The target is a Roadblock/LAMTOR2 domain-containing protein from Algoriphagus.

Target sequence: MNNTQENQTSLYTNLRKRALGITADQIESPSSISESKVFGVMIDWELEEGLASLVAYLSGDASIYLSKGGGIIGGGNFQNVRNEVFSLLEMAQGLIEKATKIEEIPFPEKGACRIMLFTKQGFYCLEEKSEELTSTNSKWGSFLSQAKKVHQSLVESQKEQDINLKN

Starting minibinder: MEESLEDILRWMYESLEELKNEEGRPILSVNENSPLGRIVLEKLELAKEAIDKGQKFEVRIYDGNDLVKIIE

In silico complex, binder last:
């Protein structure tokens, strides 16, 4: 197992720590979120190229970033991103009964994907191992397909914004 | 259904790597209207630290749709 991920970049590590530290009351009024409501989700995955994270919150905000640098932080101003985030969190709520409550959230093992669900009660985790990552019949496939839509909308919206700045 | 989980994750990684400036450096785009974005901006040390450690990327700071600052 390669633990160099924790030592590859301080920015990635700090972004991840900060994203994990966002609380429900920073997203919405505490009275509007029940104790078991998923108000955020983080997806960490490790490929031979490095670590990547996608994080989304009930506010409609989403961020993506890489251990080797680069990313899009705070794409909730894009309406298409917001719409896809709401769909993702709705699916995430359905996963909590299959997830394991955890107190510490380690980086994934090489070749693995870890899904963390944020609630007022703490973090709940699901992990997909490398052999399941190559399967087209994974029961988590619908959730990760929605995460791809969030990611795609975020990248496309940021690219469109950057193109408009050149004009 | 047609894509494996690895196919999805690899596509997501590669599409983000395509976001580079003219010098080929990765771009970190940060919107100050976001809770995470505000935290990053309040702790600008994170961006400066990464640049100082030679991670060689450009930080673009947005207020909504408006680019307000670039840190290289």
């Amino acid at each position: 197992m390669n633990n160099t991920q924790e030592n590859q970049t301080s920015l990635y590590t700090n972004l991840r720590k900060r994203a994990l530290g966002i609380t429900a009351d920073q997203i919405e009024s505490p009275s509007s979120i029940s104790e078991s409501k998923v108000f955020g989700v983080m997806i960490d995955w490790e490929l031979e190229e490095g670590l990547a994270s996608l994080v989304a919150y009930l506010s409609g905000d989403a961020s993506i970033y890489l251990s080797k640098g680069g990313g899009i932080i705070g794409g909730g101003n894009f309406q298409n991103v917001r719409n896809e985030v709401f769909s993702l969190l709705e699916m995430a709520q359905g996963l909590i009964e299959k997830a394991t409550k955890i107190e510490e959230i380690p980086f994934p093992e090489k070749g693995a994907c870890r899904i963390m669900l944020f609630t007022k009660q703490g973090f709940y985790c699901l992990e997909e191992k490398s052999e399941e990552l190559t399967s087209t019949n994974s029961k988590w496939g619908s959730f990760l397909s929605q995460a791809k839509k969030v990611h795609q909308s975020l990248v496309e919206s940021q690219k469109e914004q950057d193109i408009n700045l050149k004009n | 259904m047609e894509e494996s989980l690895e196919d999805i994750l690899r596509w997501m990684y590669e599409s983000l790597e395509e976001l580079k400036n003219e010098e080929g450096r990765p771009i970190l785009s940060v919107n100050e209207n976001s809770p995470l974005g505000r935290i990053v901006l309040e702790k600008l040390e994170l961006a400066k630290e990464a640049i100082d450690k030679g991670q060689k990327f450009e930080v673009r700071i947005y207020d909504g749709n408006d680019l307000v600052k670039i840190i290289e």

All structures here were predicted, and every effect on binding was judged from those models rather than measured.

The first candidate, I27Y, left predicted binding about the same. Binder residue 27 lay in the first strand and kept its backbone hydrogen bond to target G71, a bond that does not involve the side chain. The tyrosine also reached target D162 and hydrogen-bonded to it, with no evident gain. The starting design remained the reference.

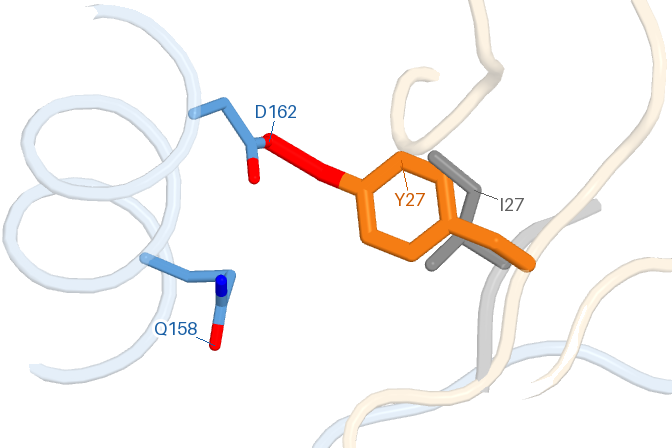
I27Y is shown near target Q158 and D162, with the old side chain in gray, the new one in orange and target residues in blue. Dashes in these pictures mark polar contacts in a single prediction; the discussion ignores those that don't recur across predictions.

With M12Q, the modelled interface deteriorated. The methionine, in the binder's first helix, had nestled against target W45, K148 and H151, and its backbone had hydrogen-bonded to H151. Glutamine kept only a packing contact with H151. A polar amide was probably a poor substitute for a flexible, nonpolar chain beside these rings.

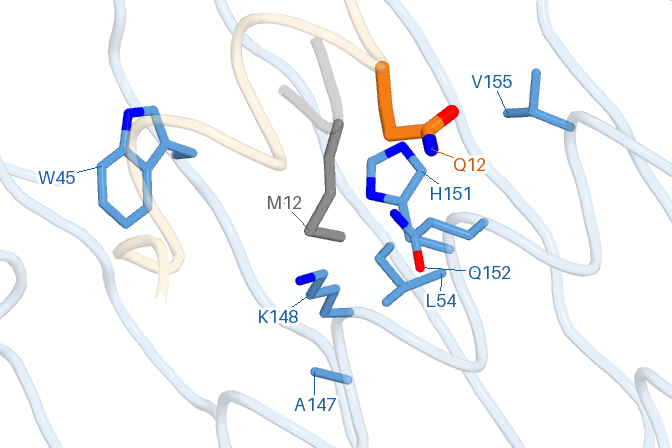
M12Q is shown with target W45, K148, H151 and their neighbours.

L46F made little difference to the modelled interface. In the binder's second helix, leucine had rested against target N14, whereas phenylalanine leaned on target L11. The larger side chain exchanged one partner for another and was not kept.

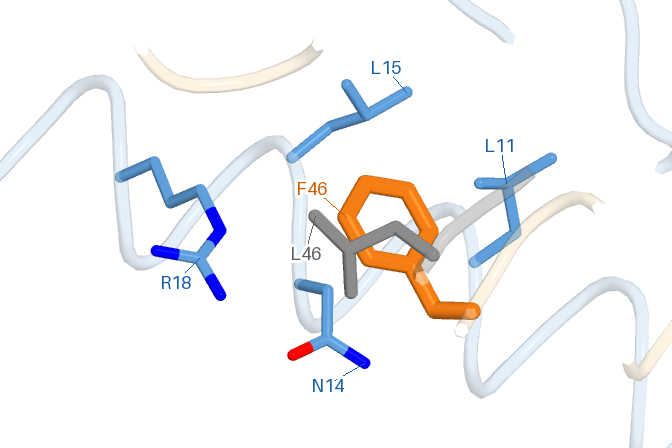
L46F is shown beside target L11, N14, L15 and R18.

Predicted binding also held level with L9E/A50S. Binder L9, in the first helix, had touched target W45 and C113, while the glutamate lay against target L47. Binder residue 50, in the second helix, only grazed the target before and after. Nearby, binder I8 picked up target W45 and binder M12 picked up target L47, which may have compensated for the missing leucine. Neither swap was kept.

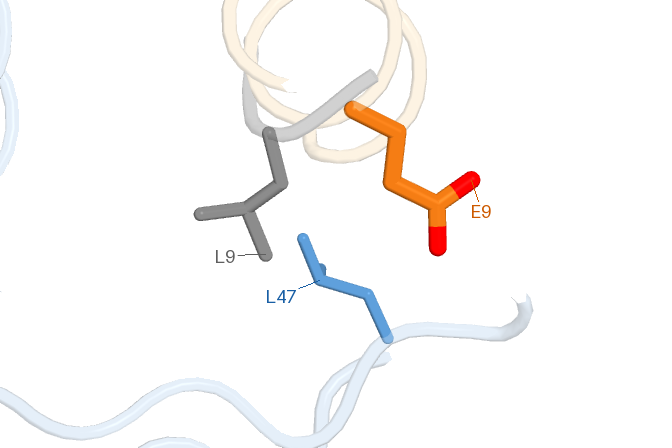
L9E is shown near target L47, with the old binder overlaid on the new pose.

L16Q/G64L made predicted binding far weaker, and the binder could no longer be placed reliably. Binder L16 had reached from the first helix into a largely hydrophobic patch of target I64, Y65, L66, G71 and I72. Binder G64, in a loop, had only brushed target N77 and Q161. Burying an amide in that patch could be costly, as could replacing a flexible loop glycine, and the two effects were not separated.

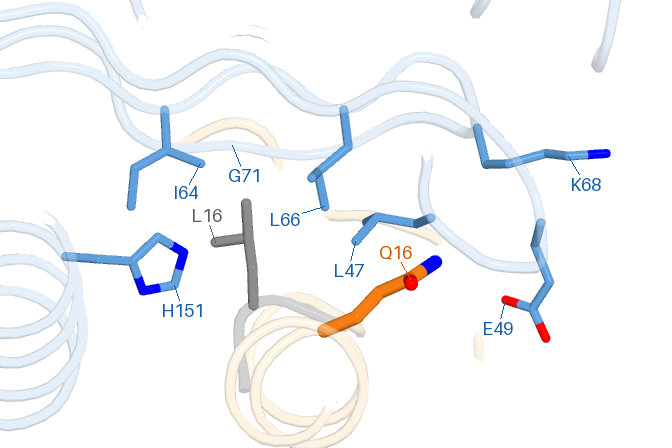
L16Q is shown among target residues including I64, L66, G71 and H151.

The modelled interface deteriorated sharply with L28P, again leaving no dependable binding position. Binder L28 had covered target G70, G71 and I73, midway along a strand whose residues 27, 29 and 31 paired with the target backbone. Proline lacks an amide hydrogen and restricts backbone shape, so it probably distorted that strand as well as removing the leucine's packing.

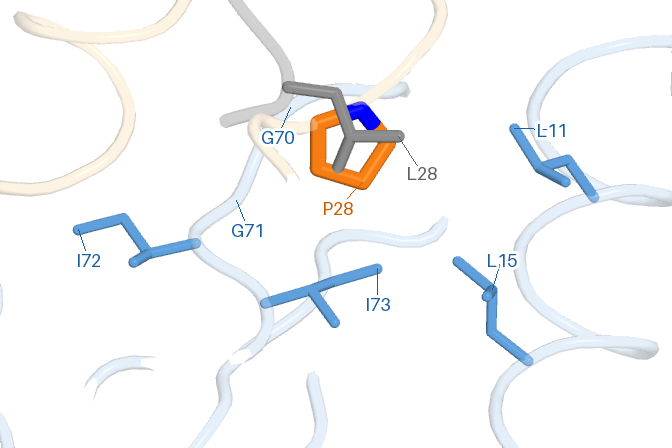
L28P is shown against target G70, G71, I72 and I73.

Y13E strengthened predicted binding and became the reference. The tyrosine, in the binder's first helix, had spread across target L47, E49, G50, A52 and L66. Glutamate instead lay against target W45 and hydrogen-bonded to it, a suitable pairing since the indole ring can donate a hydrogen to a carboxylate. Binder E17 also gained a salt bridge to target K68, though binder R10 lost one to target E49. A well-placed polar contact apparently served better here than broad aromatic coverage.

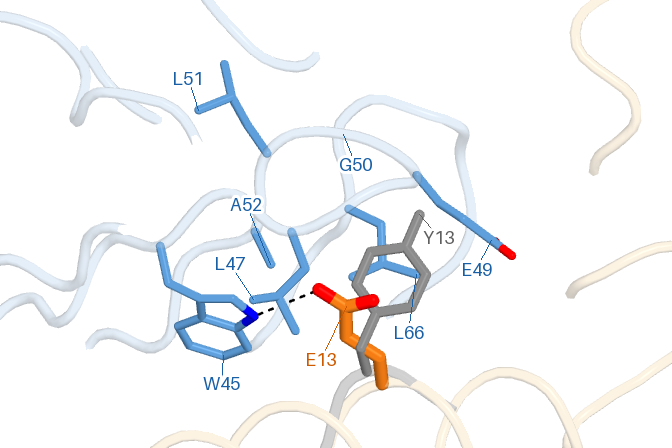
Y13E is shown with target W45, L47, E49, A52 and L66.

Predicted binding was weaker with L9V. Valine still touched target W45 but no longer reached target C113, and binder M12 lost its backbone hydrogen bond to target H151. Valine is shorter than leucine and less favorable in a helix, and either property could have mattered.

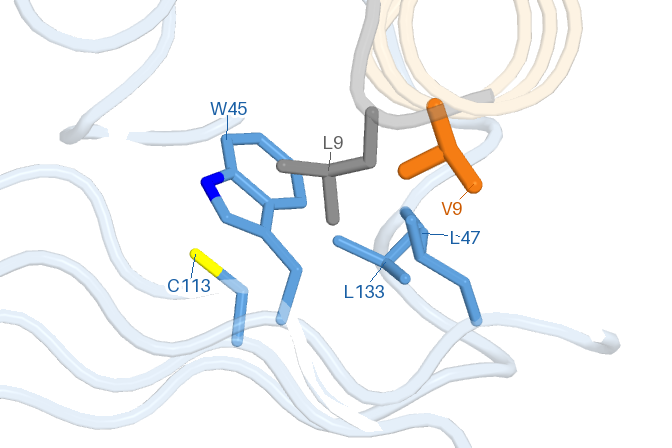
L9V is shown near target W45, L47, C113 and L133.

The modelled interface improved with N31Q, which joined Y13E in the reference. At the end of the binder's first strand, glutamine preserved the backbone hydrogen bond to target I73 and the contact with target G74. It also settled against target N77. Its extra methylene plausibly gave a better reach to this polar edge, even though binder S34 lost a hydrogen bond to target D61.

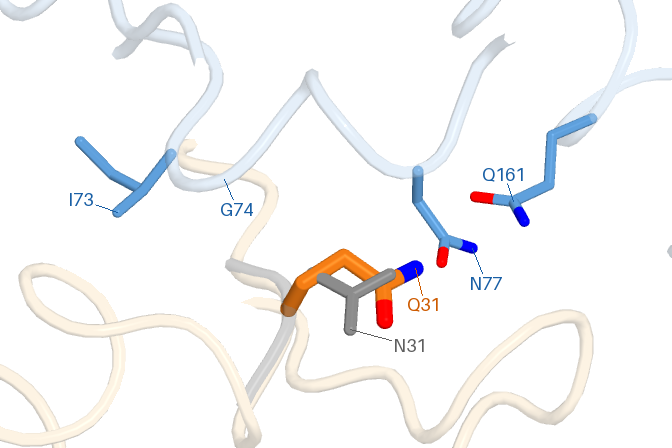
N31Q is shown beside target I73, G74, N77 and Q161.

P35I/Y62W gave stronger predicted binding, and both swaps entered the reference. In the binder's second helix, P35 had scarcely met the target, whereas isoleucine made a hydrophobic contact with target I22. In the second strand, tryptophan kept the tyrosine's packing against target Q161 and L165 but gave up its hydrogen bonds to target Q158 and D162. Binder E42 also gained a salt bridge to target R18. Added nonpolar surface may have helped at either site, but neither swap was tested alone.

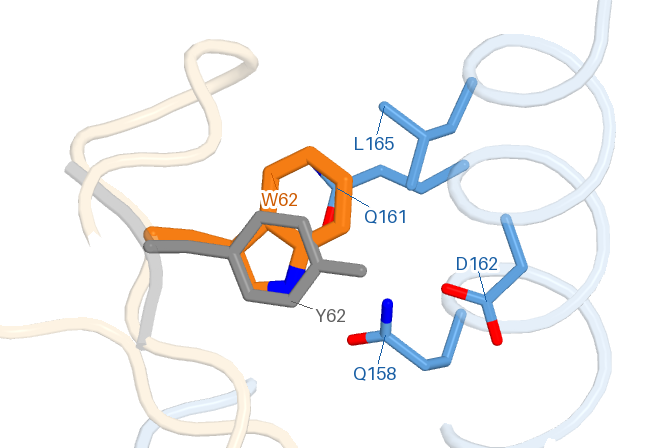
Y62W is shown with target Q158, Q161, D162 and L165.

I8Y/M12Y caused the modelled interface to deteriorate. In the binder's first helix, tyrosine 8 traded target L144 for W45 while retaining K148. Tyrosine 12 left target W45 for L47, A52 and L66, still touching H151 but without the backbone hydrogen bond. Binder L16 lost contact with target I64 and H151, suggesting that the added bulk had unseated the helix.

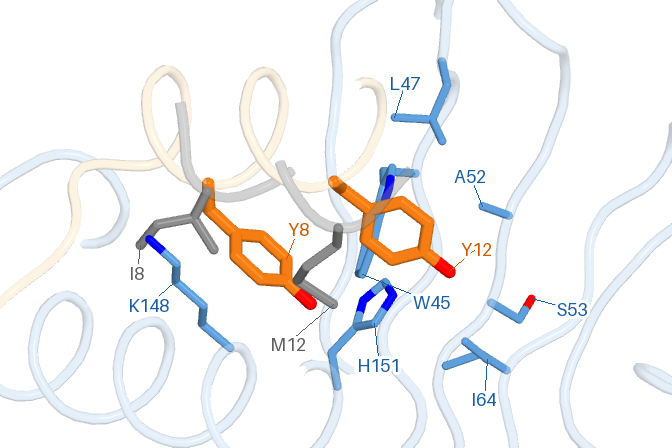
M12Y and I8Y are shown with target residues including W45, L47, K148 and H151.

Predicted binding became much weaker with E3I/A50S. Binder E3, in the N-terminal loop, had formed a salt bridge with target K148, which isoleucine replaced with packing against target L144, S145 and K148. Binder residue 50 exchanged its contact with target T9 for a backbone hydrogen bond to target N7, and binder L16 again lost target I64 and H151. The missing charge pair was a plausible cause. A50S had appeared in a neutral candidate earlier, but in a different background, so its share remained unknown.

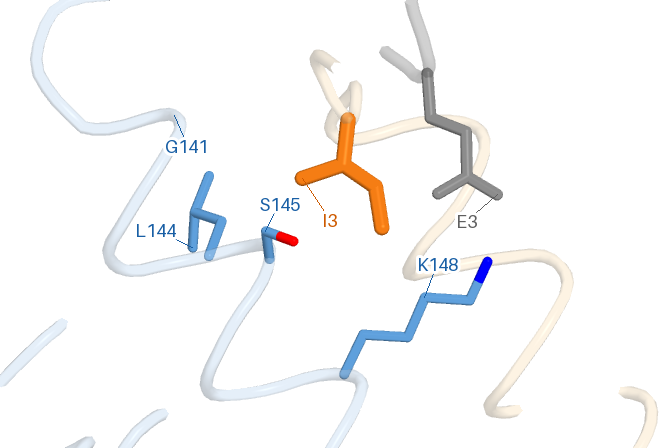
E3I is shown near target G141, L144, S145 and K148.

With I8Y/Q55M, predicted binding weakened. Tyrosine 8 again moved from target L144 to W45. Binder Q55, in a loop, had touched target T9 and K68 and hydrogen-bonded to the backbone of target S67 and K68. Methionine, lacking the amide for those bonds, touched only target Q8. Either swap could have been responsible.

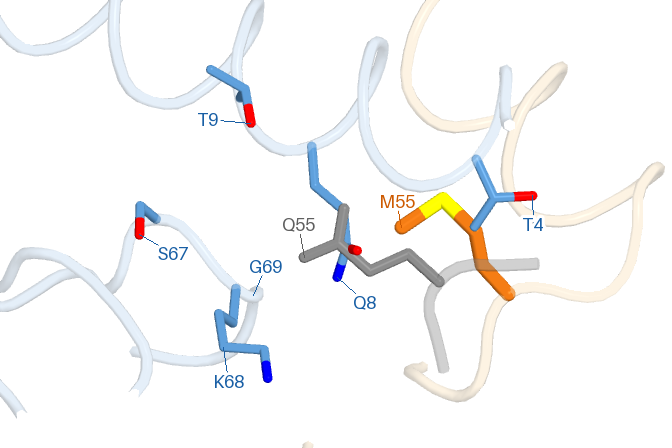
Q55M is shown with target Q8, T9, S67 and K68.

The modelled interface deteriorated under I8K/K43L. Lysine 8 lost the isoleucine's hold on target L144 and K148 and made only glancing contacts. In the binder's second helix, K43L removed a positive charge near target R18 and added packing against target L11 and L15. That looked chemically favorable, so the lysine at position 8 was the likelier liability, although this was not isolated.

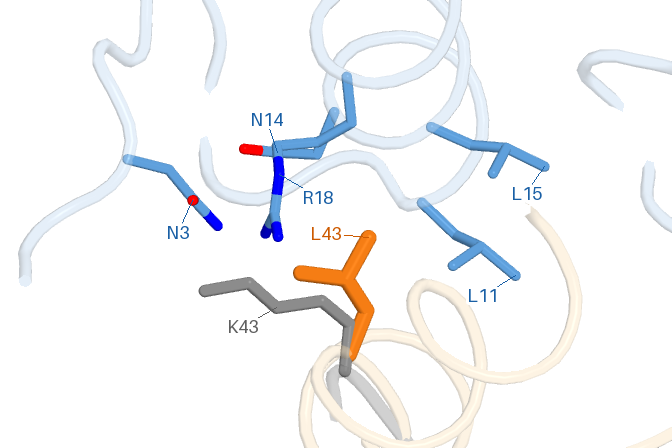
K43L is shown beside target L11, N14, L15 and R18.

M12Y on its own weakened predicted binding. Tyrosine still touched target W45 and H151, but the backbone hydrogen bond to H151 disappeared, as did the contact between binder L16 and target I64. Taken with M12Q, this suggested that the site suited a side chain that was both nonpolar and pliable.

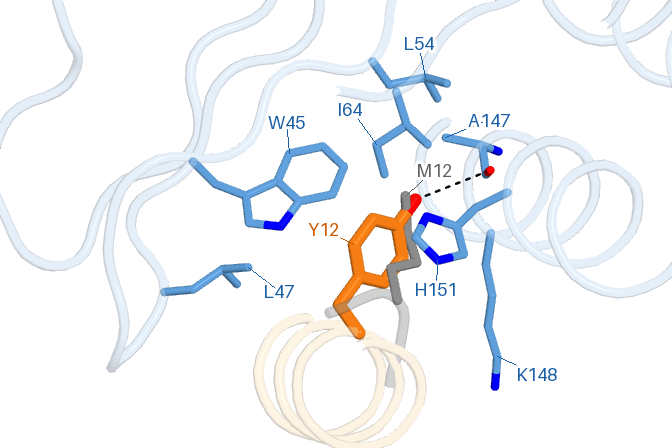
M12Y is shown among target residues including W45, I64, K148 and H151.

L9S also yielded weaker predicted binding. The leucine had rested on target W45, while serine made no lasting contact with the target. Binder M12 lost its hydrogen bond to target H151, and binder E17 its salt bridge to target K68. Given that valine had also cost something, while glutamate was tolerated in an earlier double swap, length or helix preference may have mattered more than hydrophobicity alone.

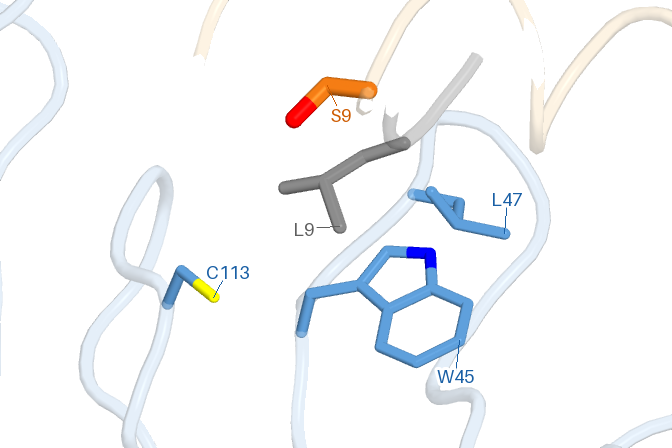
L9S is shown near target W45, L47 and C113.

The best design carried Y13E/N31Q/P35I/Y62W. Its predicted binding was far stronger than that of the starting design, and its interface was modelled with confidence.

Final sequence: MEESLEDILRWMEESLEELKNEEGRPILSVQENSILGRIVLEKLELAKEAIDKGQKFEVRIWDGNDLVKIIE

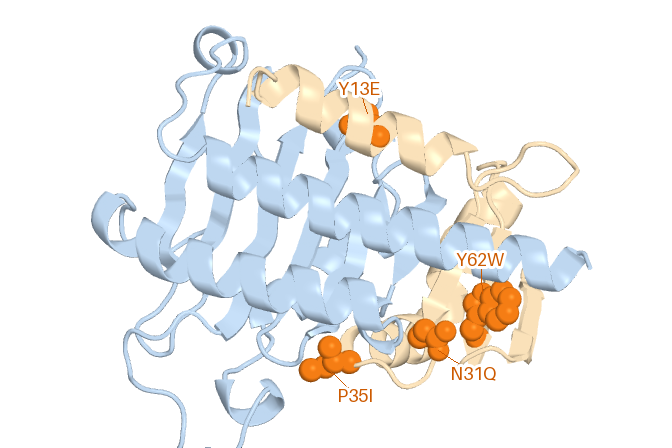
The final complex is shown with the target in pale blue, the binder in pale orange and the side chains that differ from the start as orange spheres.

Against this target, the predictions favor a binder strand at positions 27 to 31 that pairs with the backbone of target G71 and I73, with leucine at 28 and glutamine at 31 reaching target N77. In the binder's first helix, they favor leucine at 9, methionine at 12 and glutamate at 13 around target W45, with M12 also meeting target H151.

Evidence from paired swaps is less certain. It favors isoleucine at binder 35 against target I22 and tryptophan at binder 62 against target Q161 and L165. It also supports keeping binder I8 and L16 on their hydrophobic patches, binder E3 paired with target K148, and binder Q55 bonded to the backbone of target S67 and K68. The predictions argue against proline at binder 28, short side chains at 9, and a polar amide or bulky aromatic at 12. Simply enlarging binder 27 or 46 offered no predicted benefit.